# An antibody Fv against a predicted ORF

Target, the protein from a predicted ORF: MARYMREDLRNDLKGINEVAKERGKVTYLEAQGRNGYTGLDEYSSITNRCIRTIKCGTPKECLHAALEWAI

Starting Fv, numbered sequentially along each chain: VH: QVQLVQSGAEVKKPGSSVKVSCKASGGTLSNYFVSWVRQAPGQGLEWMGGIDPTEGIANYAQKFQGRVTITADESTSTAYMELSSLRSEDTAVYYCARLPDYYYYSDDDDYERDDIWGQGTTVTVSS VL: QSALTQPASVSASPGQSITISCTGTSSNIGYNYPVSWYQQHPGKAPKLLIFDDNKRPSGVSHRFSGSKSGNTASLTISGLQAEDEADYYCSSGDDDNRDVFGTGTKVTVL

A model of the two together, with the target as the first chain:
């Protein structure tokens, strides 16, 4: 049984953010703790401030949302 | 296995403070969100706050902000909740709970285990 | 924040199904924050029945199911049994990462 944890998501976000940057996005994603859940937040690459939350849920649900965001 | 054992019942005077401990026996609090929930006699559940010991972040209900402090000691697998400036309406049973780690297995139907709740600590505030 | 709104009581006969509503606001359930449901028997600590809107922890009966739409979450108990007589609470987080419980529903099995 393989667990997909917030730390695994943080590692996967590195690659996802690189692809998004190559495609011209001026934002990036980070994962944070949300009372046992994971929050997937979008940040401005210019200000480094949080713009919005893309998804709050399990790390795998956040990964799915990140992949959709990067398209 | 894992049990959360809370400190014993307390009788307090208004204006004083109480600190309740919650020790994990047969397991750990690391990588789990620990929630503190109280229930006044005949009333519903009320979230007070919680702590993510791995990220070192405590969150508090707005109602208790400024009166509650939640901490954890990973070396002893113990969480603490301290409530100050006690009043009669703080009379309640106080629970700690180790919530499931809301991670995801590769198989959606195999979520790890039930939440674990302490036995509750009765705090009575009387003049 | 205000408690999430639940009906005060629901009753049904053994074998029937019941649904308990849990209504919040755009800042919590409507923010699409995951909803949990808890069961509490008298004198006992609560027990988690549902998390992340519709997921069951290991050991929770498939008779319990959860759903969510807009600002409202629902818990359905099918095949009602005597041991289901208890209080039920929903919970959600909000956009400030603070949790809130519902007002609670007493389920009576007739």
């Amino acid at each position: 049984m393989a667990r997909y944890m917030r730390e695994d998501l943080r590692n996967d976000l590195k690659g996802i953010n690189e692809v998004a940057k190559e495609r011209g996005k001026v934002t990036y994603l980070e994962a944070q703790g949300r009372n046992g859940y994971t929050g997937l937040d979008e940040y401005s690459s210019i200000t480094n401030r949080c713009i919005r939350t893309i998804k709050c849920g399990t790390p795998k649900e956040c990964l799915h949302a990140a992949l959709e965001w990067a398209i | 296995q894992v049990q959360l054992v809370q400190s014993g019942a307390e009788v307090k005077k208004p204006g004083s403070s109480v600190k309740v401990s919650c020790k994990a026996s047969g397991g750990t609090l690391s990588n789990y969100f620990v929630s503190w929930v109280r229930q006044a006699p005949g009333q519903g559940l009320e979230w007070m706050g919680g702590i993510d010991p791995t990220e070192g972040i405590a969150n508090y209900a707005q109602k208790f902000q400024g009166r509650v402090t939640i901490t954890a000691d990973e070396s002893t697998s113990t969480a603490y909740m301290e409530l100050s400036s006690l009043r009669s309406e703080d009379t309640a049973v106080y629970y700690c709970a180790r919530l499931p780690d809301y991670y995801y297995y590769s198989d959606d139907d195999d979520y790890e285990r039930d939440d674990i709740w302490g036995q509750g600590t009765t705090v009575t505030v009387s003049s | 924040q205000s408690a999430l709104t639940q009906p005060a009581s629901v009753s049904a006969s053994p074998g029937q199904s019941i649904t308990i509503s849990c209504t919040g606001t755009s800042s919590n359930i409507g923010y699409n924050y995951p909803v949990s449901w808890y069961q509490q028997h008298p004198g006992k600590a609560p027990k988690l029945l549902i998390f992340d809107d519709n997921k069951r922890p290991s050991g929770v009966s498939h008779r319990f199911s959860g759903s969510k739409s807009g600002n409202t979450a629902s818990l359905t108990i099918s095949g009602l049994q005597a041991e289901d007589e208890a209080d039920y609470y929903c919970s959600s987080g909000d956009d400030d990462n603070r949790d809130v419980f519902g007002t609670g529903t007493k389920v009576t099995v007739l």

All structures and effects here are computed by structure prediction, and none is measured.

## Heavy CDR1 and CDR2, light CDR1 and CDR3

Trial 1 combines heavy F33P with light N32K and N97K. Heavy Phe33 lies against target Asn35 and Gly36, light Asn32 grazes target Cys56, and light Asn97 contacts target Arg34 and Asn35. The variant is predicted to bind better and becomes the template. In a shifted pose, Pro33 keeps the old contacts, Lys32 hydrogen-bonds to the backbone of target Thr53 and Cys56, and Lys97 forms a salt bridge with target Asp41. The lysines plausibly help, though no substitution is isolated.

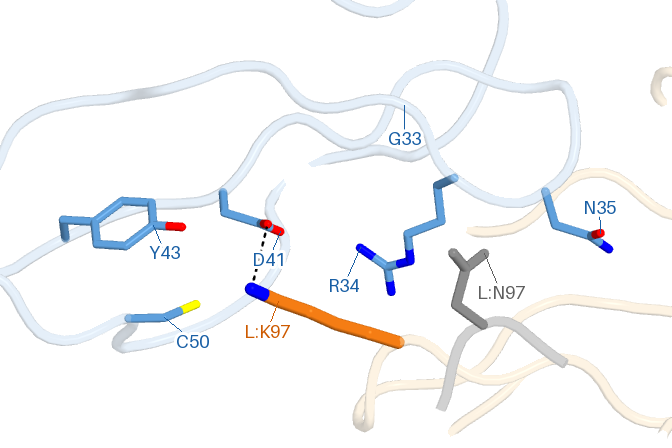
Light N97K near target Arg34, Asn35 and Asp41, with the old side chain gray, the new one orange and the target blue. Throughout, dashed lines are the polar contacts of just the one model drawn; the text goes by what most predictions agree on, which may be fewer bonds.

Trial 2 pairs heavy I57A, at a residue brushing target Gln32, with light K97E, at the partner of target Asp41. Predicted binding is worse. The pose changes, Ala57 has no stable contact, and Glu97 only skims target Asn35. Repulsion from Asp41 is a likely cause, but the alanine may contribute.

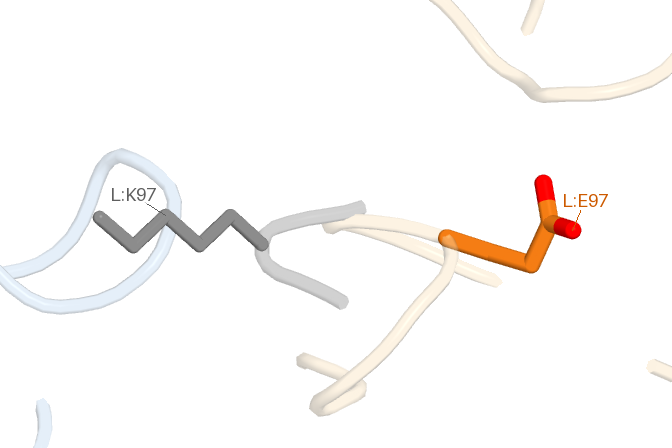
Light K97E, with no target residue near enough to draw.

Trial 3 makes heavy D52L, replacing an aspartate salt-bridged to target Arg6. This variant is predicted to bind far worse, with no reliable pose. Leucine is similar in size but nonpolar, which suggests that this spot needs the carboxylate.

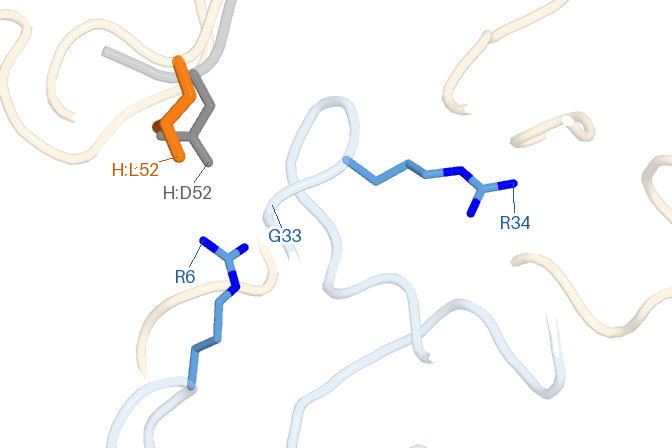
Heavy D52L beside target Arg6, Gly33 and Arg34.

Trial 4 is light D99N, where the aspartate hydrogen-bonds to target Asn35. Predicted binding is better, and Asn99 joins the template. The new amide only brushes Asn35, light Asp94 loses a hydrogen bond to target Arg34, and light Lys97 sits near that arginine's like charge. These contacts do not explain the gain.

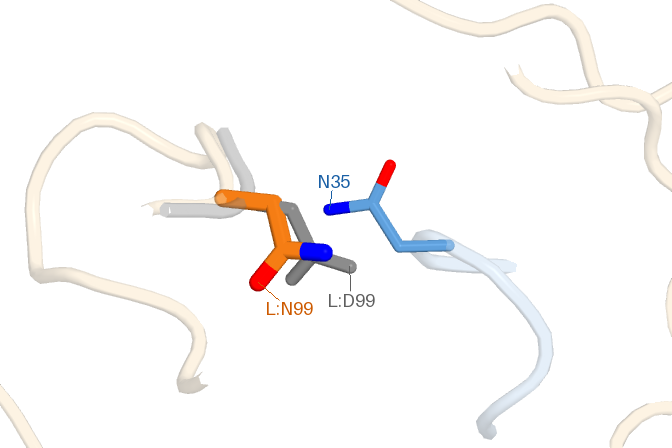
Light D99N beside target Asn35.

Trial 5 brings together heavy L99P, light Y33I and light K97G. Heavy Leu99 grazes target Asn35, light Tyr33 rests on target Thr53 and Cys56, and light Lys97 pairs with target Asp41. The result is predicted to bind far worse. Pro99 makes no lasting contact, Ile33 retains only Cys56, and Gly97 cannot form the salt bridge. Light Tyr31 and Lys32 also lose hydrogen bonds to target Lys55 and Cys56, so a loosened light-chain grip may be responsible.

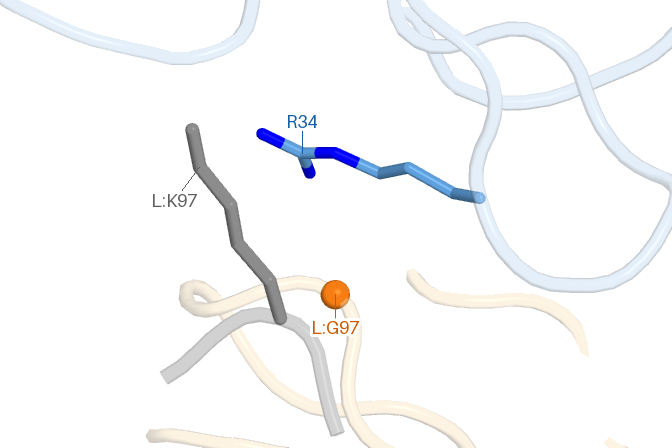
Light K97G beside target Arg34.

Trial 6 tests light K32F, at the lysine that hydrogen-bonds to the backbone of target Thr53 and Cys56. Far worse binding is predicted, and no convincing complex forms. A rigid ring with no hydrogen-bond donor probably fits this strand poorly.

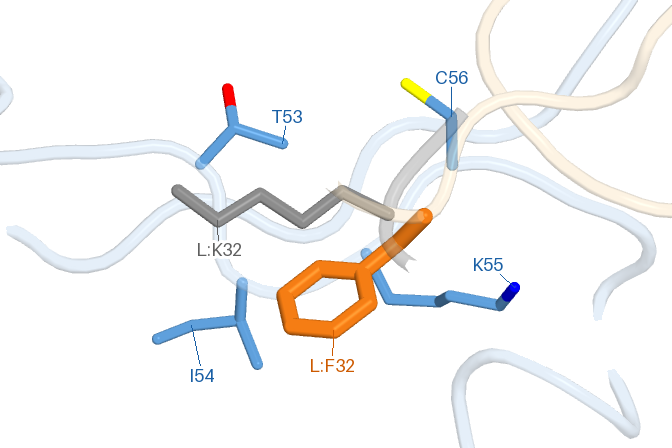
Light K32F along target Thr53 to Cys56.

## The CDR2 and CDR3 loops

Trial 7 introduces heavy D52Y, E55S and S106R. Asp52 now only skims target Arg6, Gly33 and Arg34, Glu55 bonds to target Arg10 and the Gly33 backbone, and Ser106 brushes target Arg3. The combination is predicted to bind far worse and has no dependable pose. Removing acids and adding a base probably suits this arginine-rich surface badly.

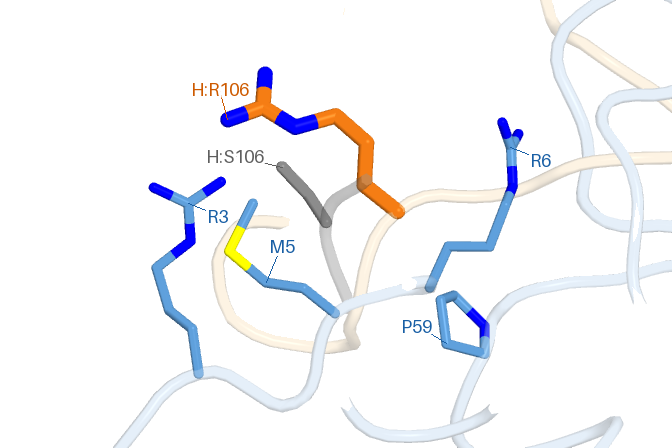
Heavy S106R near target Arg3, Met5, Arg6 and Pro59.

Trial 8 makes heavy D110Y with light K55Y and R98H. Heavy Asp110 has no stable contact, light Lys55 forms a salt bridge with target Glu61, and light Arg98 grazes target Asn35. Binding is predicted to be far worse, with the pose left uncertain. The bridge to Glu61 is no longer possible, but the substitutions' effects cannot be separated.

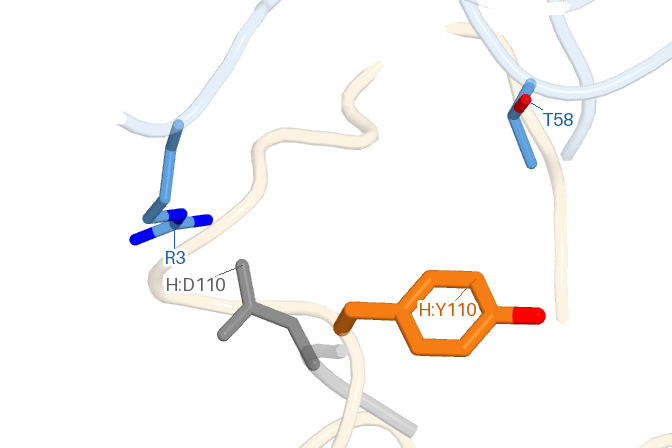
Heavy D110Y near target Arg3 and Thr58.

## Light CDR1 and the Thr53–Cys56 strand

Trial 9 is light Y33E, replacing the ring that lies on target Thr53 and Cys56. The prediction is far worse binding, without a credible pose. Glutamate offers charge in place of a broad packing surface. Together with the isoleucine variant, this suggests that the site favors an aromatic ring.

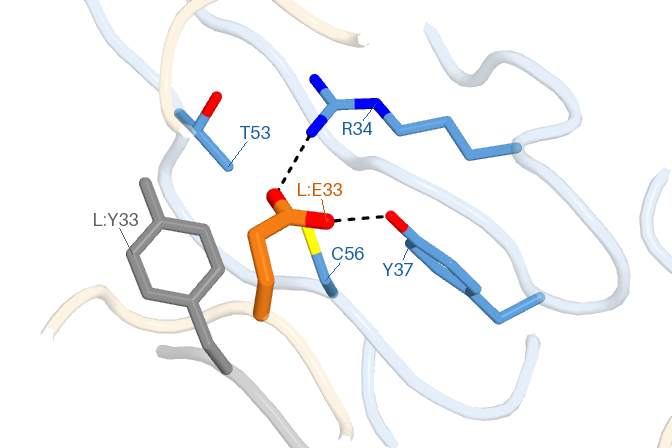
Light Y33E among target Arg34, Tyr37, Thr53 and Cys56.

Trial 10 couples light K32Y, at the residue bonded to target Thr53 and Cys56, with light N99D, at the amide brushing target Asn35. The pair is predicted to bind far worse, and its placement is unresolved. Restoring Asp99 undoes an earlier gain, while tyrosine likely shares phenylalanine's poor fit at position 32.

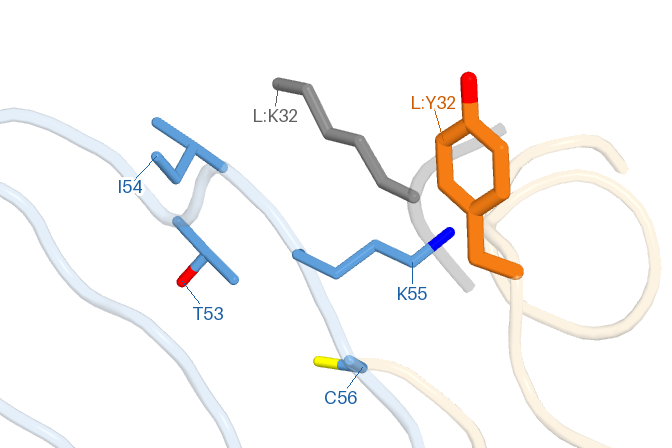
Light K32Y along target Thr53 to Cys56.

## Around target Tyr37 and the N-terminal loop

Trial 11 combines heavy Y105N with light F51N and D52E. Heavy Tyr105 grazes target Tyr4, and light Phe51, in the framework, grazes target Tyr37. Light Asp52 lies against Tyr37 and bonds to it through its own backbone, close to the like charge of target Glu61. Predicted binding is about the same, so the template stays. Glu52 preserves those contacts and both asparagines remain marginal, which may explain the tolerance. Light Lys55 loses its bridge to Glu61 without evident cost.

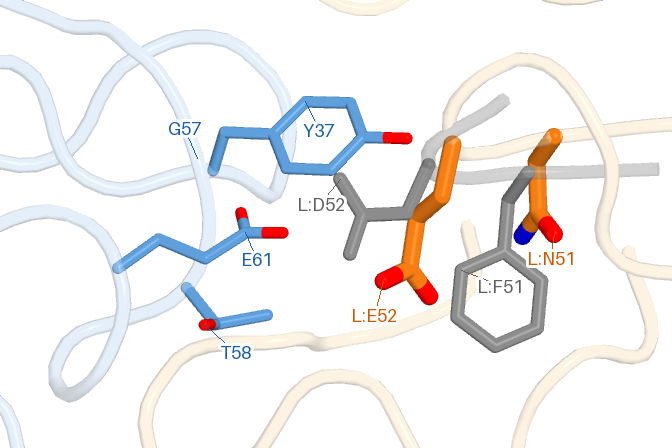
Light D52E and F51N near target Tyr37, Thr58 and Glu61.

Trial 12 makes heavy D52V, beside target Arg6, and light K97N, at the salt bridge to target Asp41. This design is predicted to bind far worse and finds no trustworthy pose. Each substitution removes a charge that complements the nearby target, and either could account for the drop.

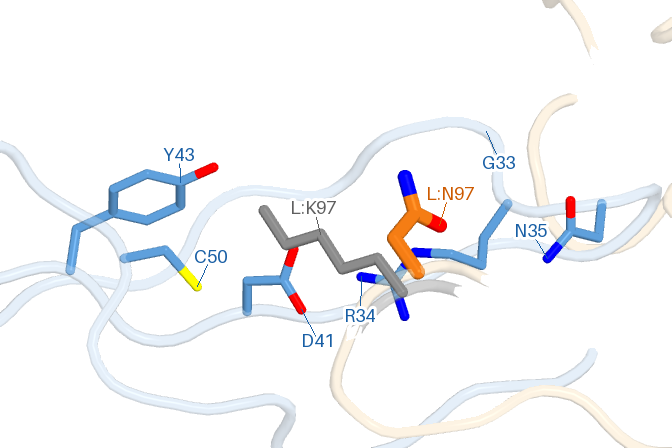
Light K97N near target Arg34, Asn35 and Asp41.

Trial 13 pairs heavy D52G and Y105F, at residues lightly touching target Arg6 and Tyr4, respectively. Far worse binding is the predicted result. The pose shifts, Gly52 has no lasting contact, and Phe105 skims target Arg3. Heavy Glu55 lets go of target Gly33, and light Asp52 loses its bond to target Tyr37. Since every replacement of heavy Asp52 fares badly, its loss is the likelier cause.

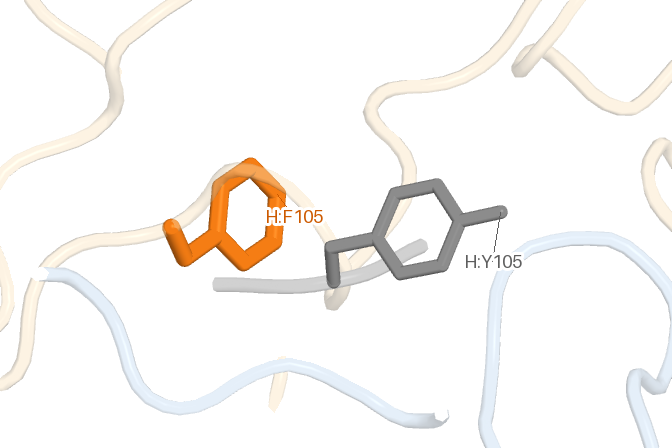
Heavy Y105F, with no target residue near enough to draw.

Trial 14 removes hydroxyls through heavy Y103F and light Y31F. Heavy Tyr103 brushes target Arg6, Gly36 and Thr38, while light Tyr31 rests on target Lys55 and bonds to it through the backbone. The variant is predicted to bind far worse, with no settled pose. Phenylalanine could keep those contacts, so they leave the loss unexplained.

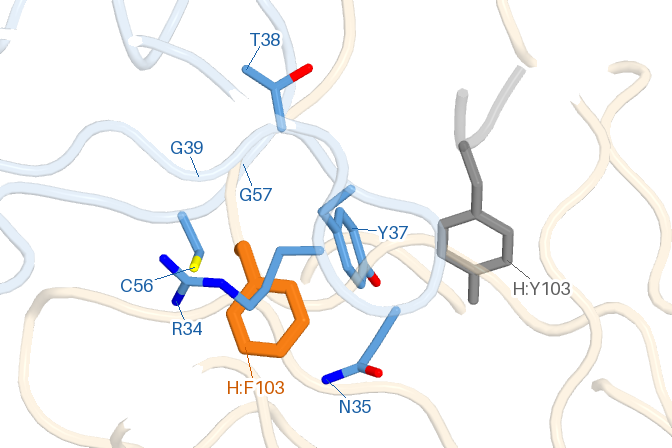
Heavy Y103F near target Asn35, Tyr37 and Thr38.

Trial 15 makes heavy T54I and D115E. Thr54 grazes target Arg6, and Asp115 has no stable contact. The pair is predicted to bind better and is carried forward. Neither new residue holds a target contact, but heavy Asp101 gains a salt bridge with Arg6 and heavy Leu99 settles against target Asn35. The benefit is probably indirect, and comes despite lost contacts, including light Lys55's bridge to target Glu61.

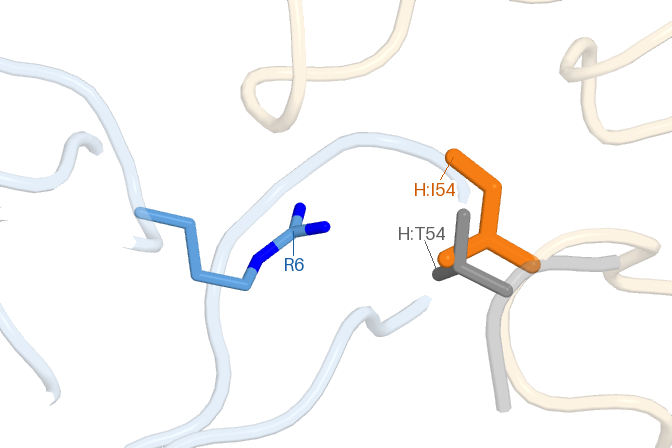
Heavy T54I beside target Arg6.

## The whole interface

The best design carries heavy F33P, T54I and D115E with light N32K, N97K and D99N. It is predicted to bind far better than the start, with a confidently modelled interface.

Final Fv: VH: QVQLVQSGAEVKKPGSSVKVSCKASGGTLSNYPVSWVRQAPGQGLEWMGGIDPIEGIANYAQKFQGRVTITADESTSTAYMELSSLRSEDTAVYYCARLPDYYYYSDDDDYERDEIWGQGTTVTVSS VL: QSALTQPASVSASPGQSITISCTGTSSNIGYKYPVSWYQQHPGKAPKLLIFDDNKRPSGVSHRFSGSKSGNTASLTISGLQAEDEADYYCSSGDDDKRNVFGTGTKVTVL

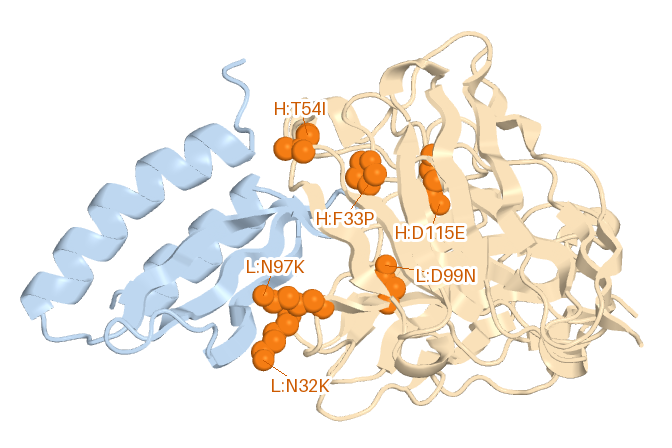
The final complex, with the target pale blue, the binder pale orange and the changed side chains as orange spheres.

The predictions favor an acidic heavy chain facing the target's basic residues. Heavy Asp101, Asp108 and Asp109 pair with target Arg6, Lys60 and Arg3, respectively, although these positions are not varied. Heavy Glu55 bonds to target Gly33, and heavy Tyr102 lies against target Tyr37, Thr58 and Pro59. Heavy position 52 favors aspartate even when its direct contacts are faint.

On the light chain, the predictions favor Tyr31, Lys32 and Tyr33 along the target's Thr53–Cys56 strand, lysine at 97 for target Asp41, and neutral asparagine at 99 beside target Asn35. The salt bridge to target Glu61 appears dispensable. They argue against replacing heavy Asp52, placing a ring at light 32 or an acid at light 33, giving up the positive charge at light 97, and removing the hydroxyls of heavy Tyr103 and light Tyr31 together.